# Substitutions in an antibody Fv against a bacterial acyl carrier protein

The target was a bacterial acyl carrier protein: MKGTEREVIRDFIITKIAKNSEHREIADHDDIIEKGMIDSLGIMHLIGYLETTFEMKIGDDEILPENFTSVEAITSFVTQSR

The starting Fv, numbered sequentially along each chain, was: VH: QVQLQESGPGLVKPSETLSLTCTVSGGSIKGLVVYWGWIRQPPGKGLEWIGSINYKGDTYYNPSLKSRVTISVDTSKNQFSLKMNSMTAADTAVYYCAREKQELPNPNSPYYPSFFDYWGQGTLVTVSS VL: QSALTQPPSVSGAPGQRVAISCTGSSAFFGEDSELHWYQQLPRTAPKLLIYGTNKRPSGVPDRFSGSQSGTSASLVITGLQPEDEADYFCQSRNHKLKIQVFGTGTKVTVL

Backbone model:
Amino acid sequence: MKGTEREVIRDFIITKIAKNSEHREIADHDDIIEKGMIDSLGIMHLIGYLETTFEMKIGDDEILPENFTSVEAITSFVTQSR
Amino acid sequence: QVQLQESGPGLVKPSETLSLTCTVSGGSIKGLVVYWGWIRQPPGKGLEWIGSINYKGDTYYNPSLKSRVTISVDTSKNQFSLKMNSMTAADTAVYYCAREKQELPNPNSPYYPSFFDYWGQGTLVTVSS
Amino acid sequence: QSALTQPPSVSGAPGQRVAISCTGSSAFFGEDSELHWYQQLPRTAPKLLIYGTNKRPSGVPDRFSGSQSGTSASLVITGLQPEDEADYFCQSRNHKLKIQVFGTGTKVTVL
């Protein structure tokens, strides 16, 4: 994969999570939870994707809005977990 | 570890309103894939789910109690609360708060199982005539 | 009225096997709902024992196991111990009514 972690995450949300919405683009700081682009089922699919793609473990205590509310937040969370 | 603790009066007069609070510690109430529930148990009897709430305030209730129950959340205090109107002797019970957690969904299911993984110690509420 | 029915009591001697059934309408079973089990020791809060039909949380001994077939679920305790004397409740989501329901409860007595 040659894209940035940010672009990988953005693409997954657009193509696999938000496919049933009218959102065709997502800005880095768009609040995807408030806009209803992702619900709890979508969050659980995203967690599984992130763990597999970035070879990481995401604890129950980390599944919080500050970590998952936007492409920017998710990217920062993944990057800090290295 | 997430810990839950109920607080509120242990005695309520008939026809009055029960008000209970659950304080969450060792973790945040803002969990994206959890709900926070109230369950009660009359002495010597079984468990009855009252209702559940998430951090955004989305609620769902036991239909048999819905007309007199309100559950609310205060994220700034890491707490959620129960109000139950028109209390009677039949409402005498131990009241528990609990975290309602989801299992990772089956890809073919529109719903996913939910269970209560952490419970408070419970608080006895007696409705005296 | 939606109910999950359990036997009121079961008993066994130490080391024996006991089984607790949980039955109800199809709305509590299948791909859209799974059974969970709770142990309630005397004068304590319920504790999650089995989730997702057959999964044990960390710290629950492997002598506790769960299964499901049709509109019936079962909790099995093998190698029964005195500390297993408690009340046991099943629980599931009625996926048609979207409500949480606990079973009627079973008292396990160790002889």

All structures and binding outcomes here were predicted by computation, and none was measured.

## VH P105W

VH P105, in CDR-H3, rested against target L41 and M44. Replacing it with tryptophan left predicted affinity about the same, so the starting design remained the baseline. The indole found no consistent partner on the target, suggesting that the proline's contacts contributed little.

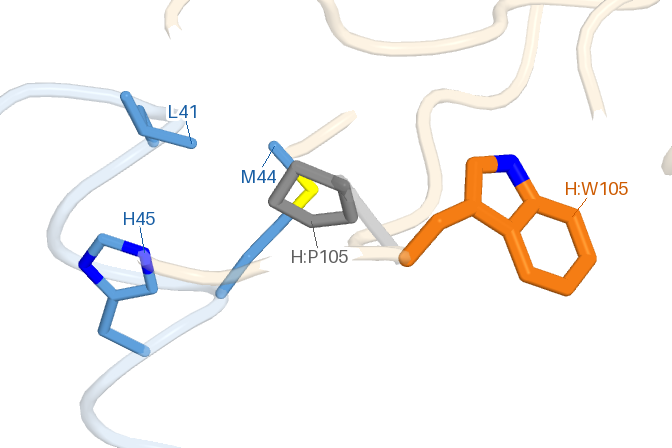
VH P105W is shown with the old side chain in gray, the new one in orange, and target L41, M44 and H45 in blue. These views use one predicted model apiece and draw its polar contacts as dashes; the text goes by what most predictions agree on, which may be fewer bonds.

## VH V33P

Proline replaced VH V33, a CDR-H1 residue that contacted target S40, I43, M44 and I63. Predicted affinity decreased sharply, and the complex could not be modelled with confidence. Proline restricts the backbone and lacks an amide hydrogen, so it may have distorted the loop facing this largely hydrophobic patch.

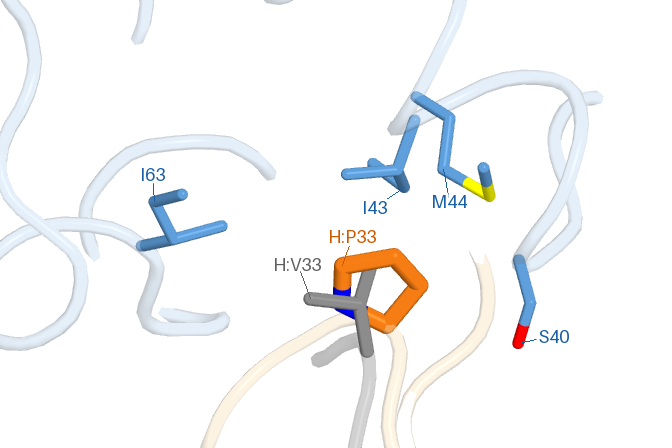
VH V33P is shown beside target S40, I43, M44 and I63.

## VH S28L/G31D/L104G

In CDR-H1, VH S28 grazed target L64 and VH G31 grazed target I63 and L64, while VH L104 in CDR-H3 lay against target M44. The triple variant was predicted to bind far more weakly and had no reliable placement. Burying a charge or losing the leucine's packing could have been responsible, but the effects could not be separated.

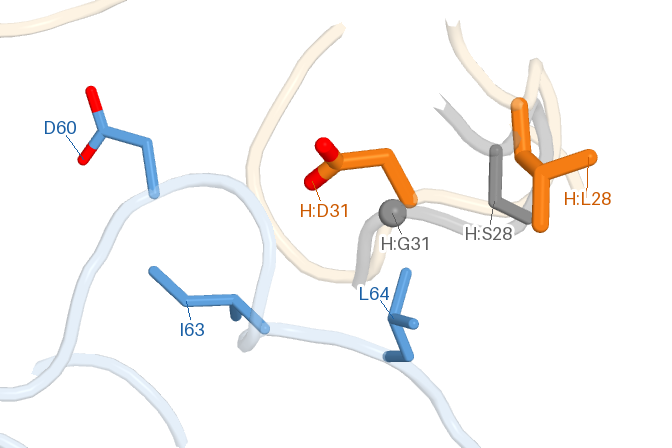
VH S28L/G31D appears with target D60, I63 and L64.

## VH L32F/V33I/Y55E

VH L32, in CDR-H1, nestled among target I33, I43, I63, L64, P65 and F68, with a main-chain hydrogen bond to I63. VH V33 covered the adjoining patch, and VH Y55 in CDR-H2 leaned on target P65. Substituting all three was expected to reduce affinity greatly. No dependable binding mode emerged; crowding by phenylalanine and a charge beside target P65 were both possible causes.

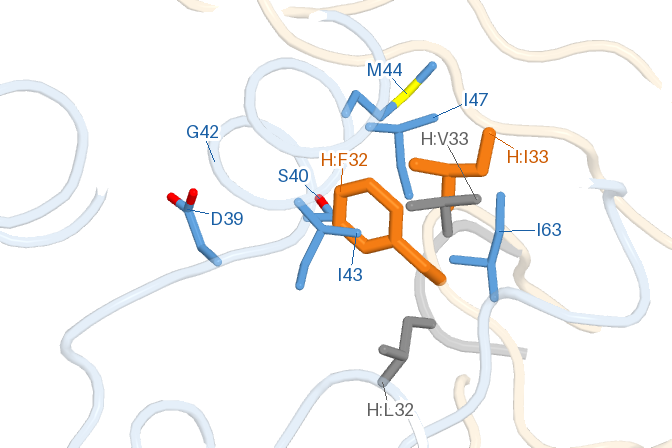
VH L32F/V33I is overlaid on the baseline's pose, near target residues including S40, I43, M44 and I63.

## VH S28R

Arginine replaced VH S28, which had only brushed target L64. This variant was predicted to bind more weakly, although the arginine lay along target L64 and formed a salt bridge with target E66. Those contacts did not explain the loss. In general, an exposed salt bridge may fail to repay the cost of desolvating and ordering a long side chain.

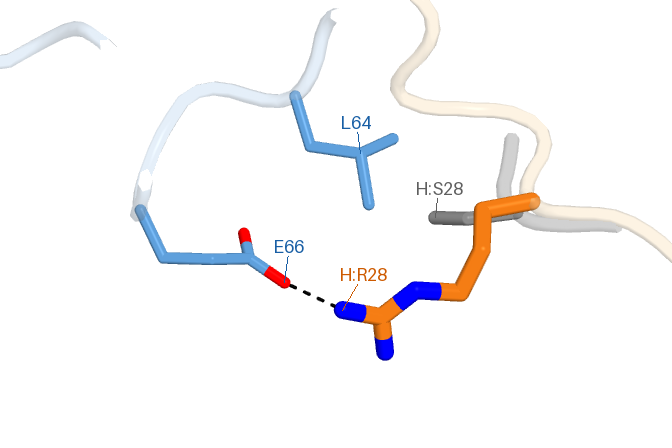
VH S28R is drawn with target L64 and E66.

## VH S28M/L32V/L104G

This variant changed VH S28 near target L64, VH L32 in the hydrophobic pocket around target I43 and F68, and VH L104 on target M44. Predicted affinity decreased steeply, and the Fv's placement became uncertain. Shortening both leucines plausibly removed useful nonpolar packing, though no substitution could be blamed individually.

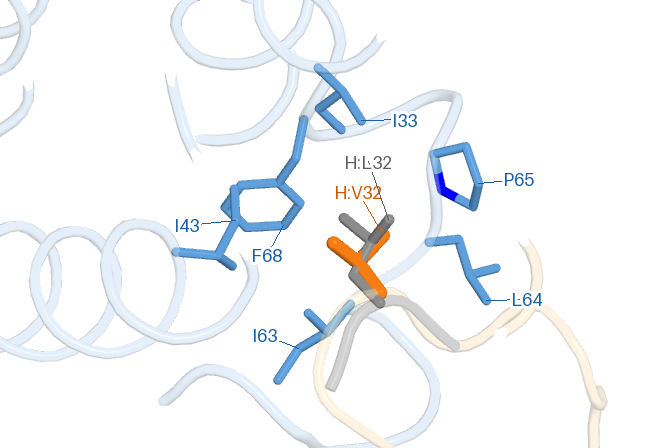
VH L32V is shown among target I33, I43, I63, L64, P65 and F68.

## VL H95N

VL H95, in CDR-L3, made no persistent contact with the target. With asparagine there, predicted affinity was essentially unchanged and the baseline stood. The new residue did not engage the target either, consistent with a position outside the interface.

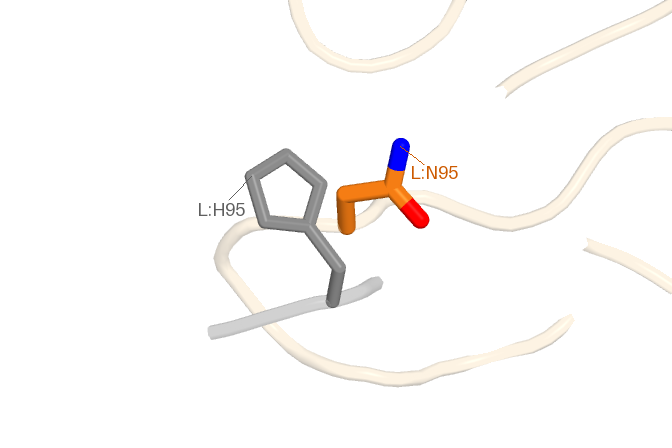
VL H95N is shown with no target residue near enough to draw.

## VH V33I

Isoleucine added one carbon to VH V33, which touched target S40, I43, M44 and I63. The variant was predicted to bind about as tightly as the baseline and was not adopted. It kept the contacts with target I43, M44 and I63 but not S40, so either beta-branched side chain seemed to suit the patch.

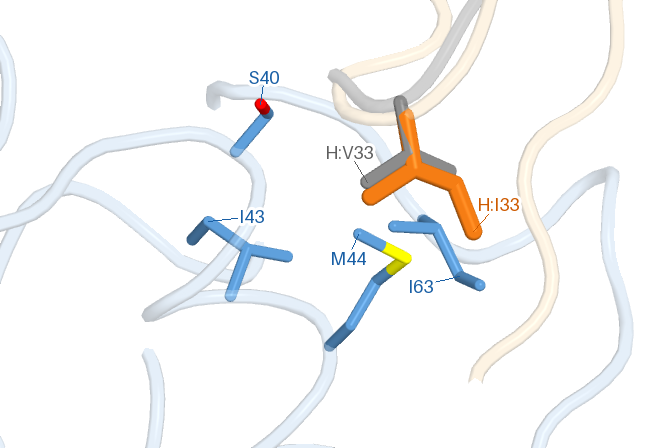
VH V33I appears beside target S40, I43, M44 and I63.

## VH Q102L

VH Q102, in CDR-H3, lay against target M44 and was changed to leucine. Predicted affinity increased, and this variant became the baseline. The leucine met the same residue. A nonpolar side chain probably suited methionine better than glutamine did, since an amide gives up favorable interactions with water when buried.

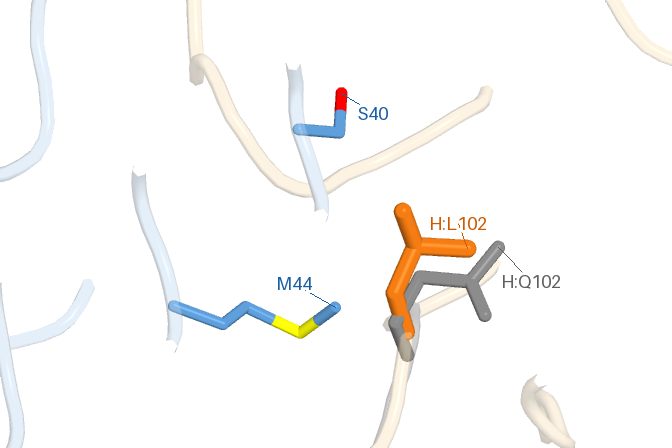
VH Q102L is drawn with target S40 and M44.

## VH L32I/E103D/L104F

In the new baseline, VH L32 filled its pocket and also made a backbone hydrogen bond to target S40. VH E103 skimmed target M44, and VH L104 contacted it more fully. Together, the three substitutions were expected to reduce affinity.

VH I32 preserved the backbone hydrogen bonds but no longer reached target I33, while VH D103 and F104 met M44 much as before. Isoleucine's earlier branching may have left the pocket underfilled, although that change was not isolated.

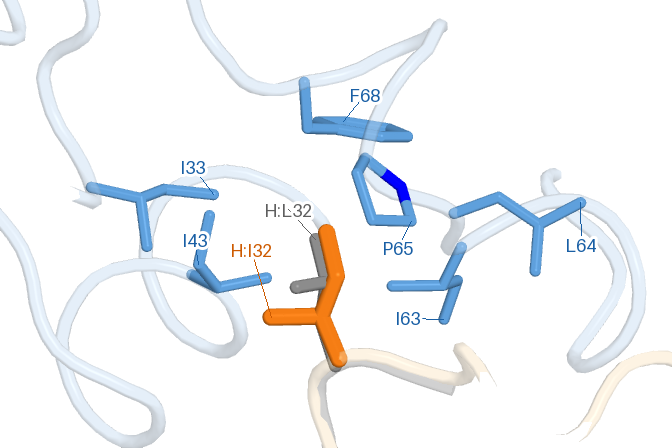
VH L32I is shown with target I33, I43, I63, L64, P65 and F68.

## VH L32I/L102Q/L104M

The same pocket substitution was combined with changes to VH L102 and L104, both of which sat against target M44. The result was predicted to bind more weakly than the baseline.

VH I32 lost target I33 and the hydrogen bond to S40, and VH Q102 only grazed target S40 and M44. VH M104 retained target M44 and added I47. Undoing the favorable Q102L probably contributed, perhaps alongside a poorer pocket fit.

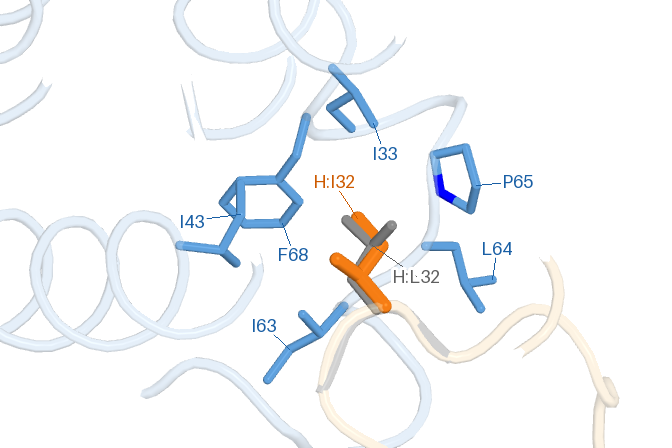
This variant's VH L32I appears among target I33, I43, I63, L64, P65 and F68.

## VH V33I with VL N94S/K96S

VH V33 contacted target I43, M44 and I63 in this baseline, whereas VL N94 and K96 in CDR-L3 had no stable target partners. The combination was expected to enhance affinity, and all three substitutions joined VH Q102L in the baseline.

VH I33 touched the same residues as the valine, and neither serine engaged the target, so the contacts left the gain unexplained. V33I alone had been neutral in the starting design. A snugger fit in the presence of VH L102 and an indirect effect of the VL changes both remained possible.

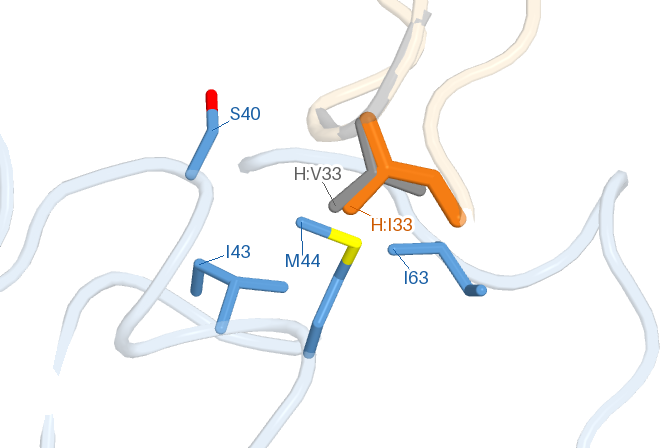
VH V33I is shown near target S40, I43, M44 and I63.

## VH L32W

Tryptophan replaced VH L32 in the pocket lined by target I33, I43, I63, L64, P65 and F68. Predicted affinity decreased drastically, with no trustworthy model of the complex. The indole was probably too large for a space that accommodated leucine.

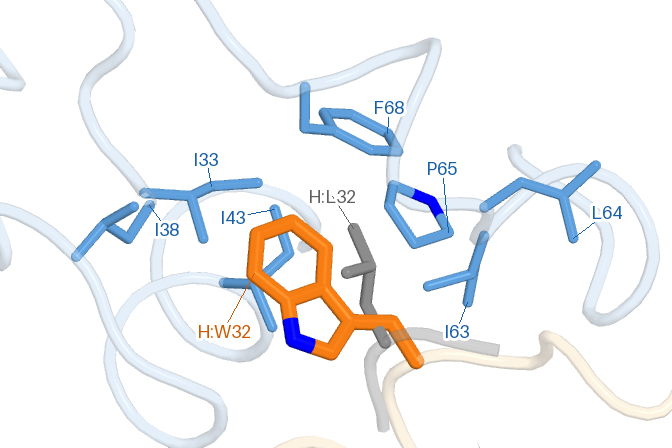
VH L32W is drawn with target I33, I38, I43, I63, L64, P65 and F68.

## VH I33W

VH I33, which lay on target I43, M44 and I63, was changed to tryptophan. This variant was predicted to bind much more weakly. The ring kept target M44 and I63 but traded I43 for D60. Elsewhere, VH L104 lost target H45 and VH Y112 lost target M44, suggesting that the added bulk disturbed the seating of CDR-H3.

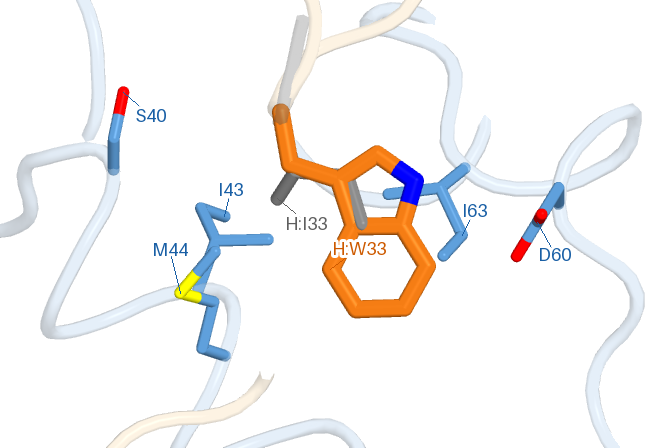
VH I33W appears with target S40, I43, M44, D60 and I63.

## VH L32F

Here phenylalanine was the sole substitution, replacing VH L32 in the pocket around target I43 and F68. A large decrease in predicted affinity followed, and the binding mode was left unresolved. Hydrophobicity alone seemed insufficient: a flat, rigid ring probably could not fit where the branched leucine did.

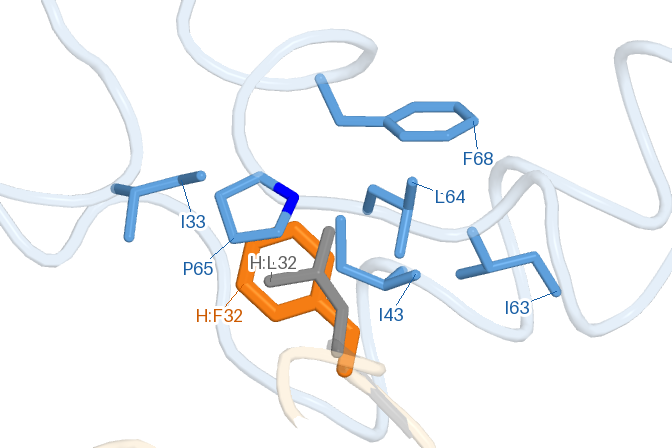
VH L32F is shown among target I33, I43, I63, L64, P65 and F68.

## VH K30R

VH K30, in CDR-H1, rested on target P65 and was exchanged for arginine. Predicted affinity held roughly level, and the baseline kept its lysine. Arginine maintained the P65 contact and added a salt bridge to target E66. As with VH S28R, that pairing brought no predicted benefit, perhaps because water competed for the charges.

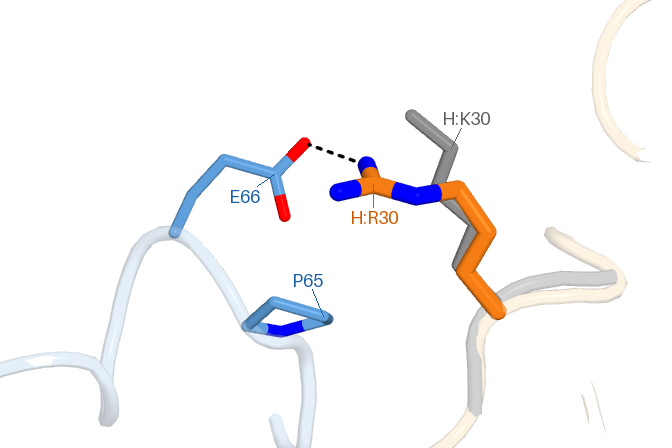
VH K30R is drawn beside target P65 and E66.

## VH G31M

Methionine replaced VH G31, which made glancing contact with target I63 and L64. The substitution was expected to reduce affinity severely. The methionine contacted target D60 instead. Glycine may have allowed a close approach or a backbone conformation that positioned the neighboring VH L32.

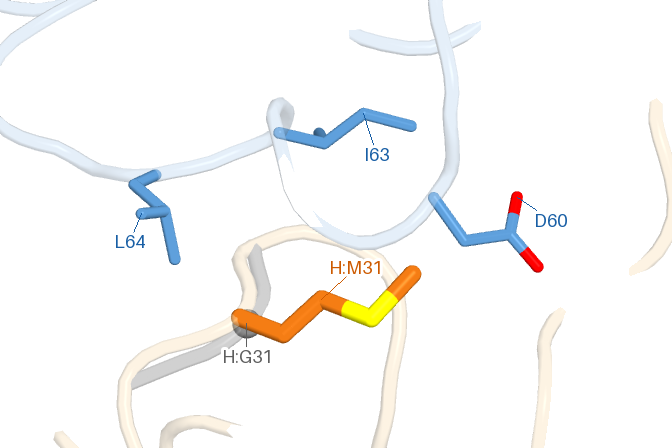
VH G31M appears with target D60, I63 and L64.

## VH G31Q

Glutamine put a polar side chain on VH G31, beside target I63 and L64. Predicted affinity decreased greatly, yet the glutamine made the same light contacts, which offered no explanation. With both polar and nonpolar replacements disfavored, glycine's small size or backbone freedom was the likelier requirement.

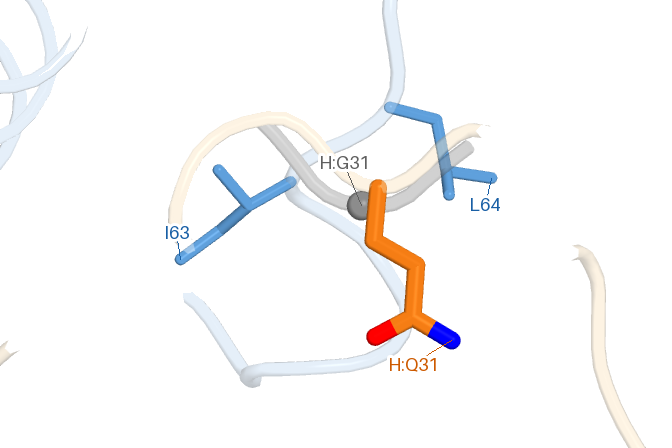
VH G31Q is shown next to target I63 and L64.

## The final design

The best design carried VH V33I/Q102L and VL N94S/K96S. It was predicted to bind far more tightly than the starting Fv, with a confidently modelled interface.

Its sequence was: VH: QVQLQESGPGLVKPSETLSLTCTVSGGSIKGLIVYWGWIRQPPGKGLEWIGSINYKGDTYYNPSLKSRVTISVDTSKNQFSLKMNSMTAADTAVYYCAREKLELPNPNSPYYPSFFDYWGQGTLVTVSS VL: QSALTQPPSVSGAPGQRVAISCTGSSAFFGEDSELHWYQQLPRTAPKLLIYGTNKRPSGVPDRFSGSQSGTSASLVITGLQPEDEADYFCQSRSHSLKIQVFGTGTKVTVL

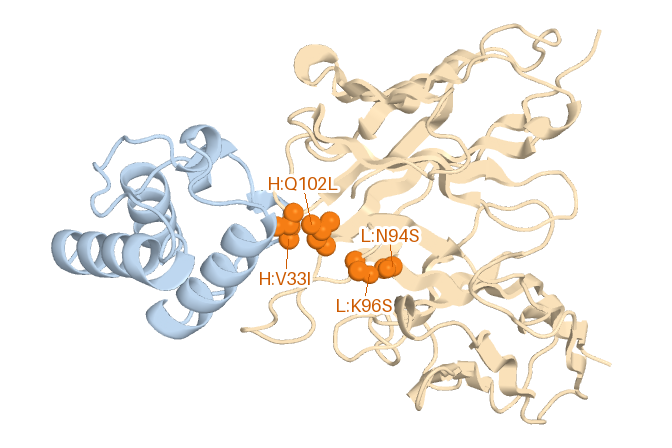
The final complex is shown with the target in pale blue, the Fv in pale orange, and side chains that differ from the start as orange spheres.

## What the predictions favored against this target

The predictions favored closely fitted aliphatic side chains in CDR-H1. VH L32 occupied the pocket formed by target I33, I43, I63, L64, P65 and F68, with backbone hydrogen bonds to S40 and I63. Every variant that replaced it had lower predicted affinity, though only the aromatic replacements were tested alone. Its preferred neighbors were glycine at VH 31 and isoleucine or valine at VH 33.

In CDR-H3, the predictions favored nonpolar cover for target M44, most clearly leucine at VH 102. VH L104 and Y112 also met that methionine and reached target H45 and L41, respectively. Around this core, VH K30 and Y55 contacted target P65, VH K101 formed a salt bridge with target D60, and VH P107 and S109 made backbone hydrogen bonds to target H45, although the individual value of these contacts was not established.

The substitutions to avoid, on predicted affinity, were aromatics at VH 32, proline or tryptophan at VH 33, long side chains at VH 31 and arginine at VH 28. Extra salt bridges to target E66 offered no predicted gain, and the fit of the hydrophobic core appeared to matter more.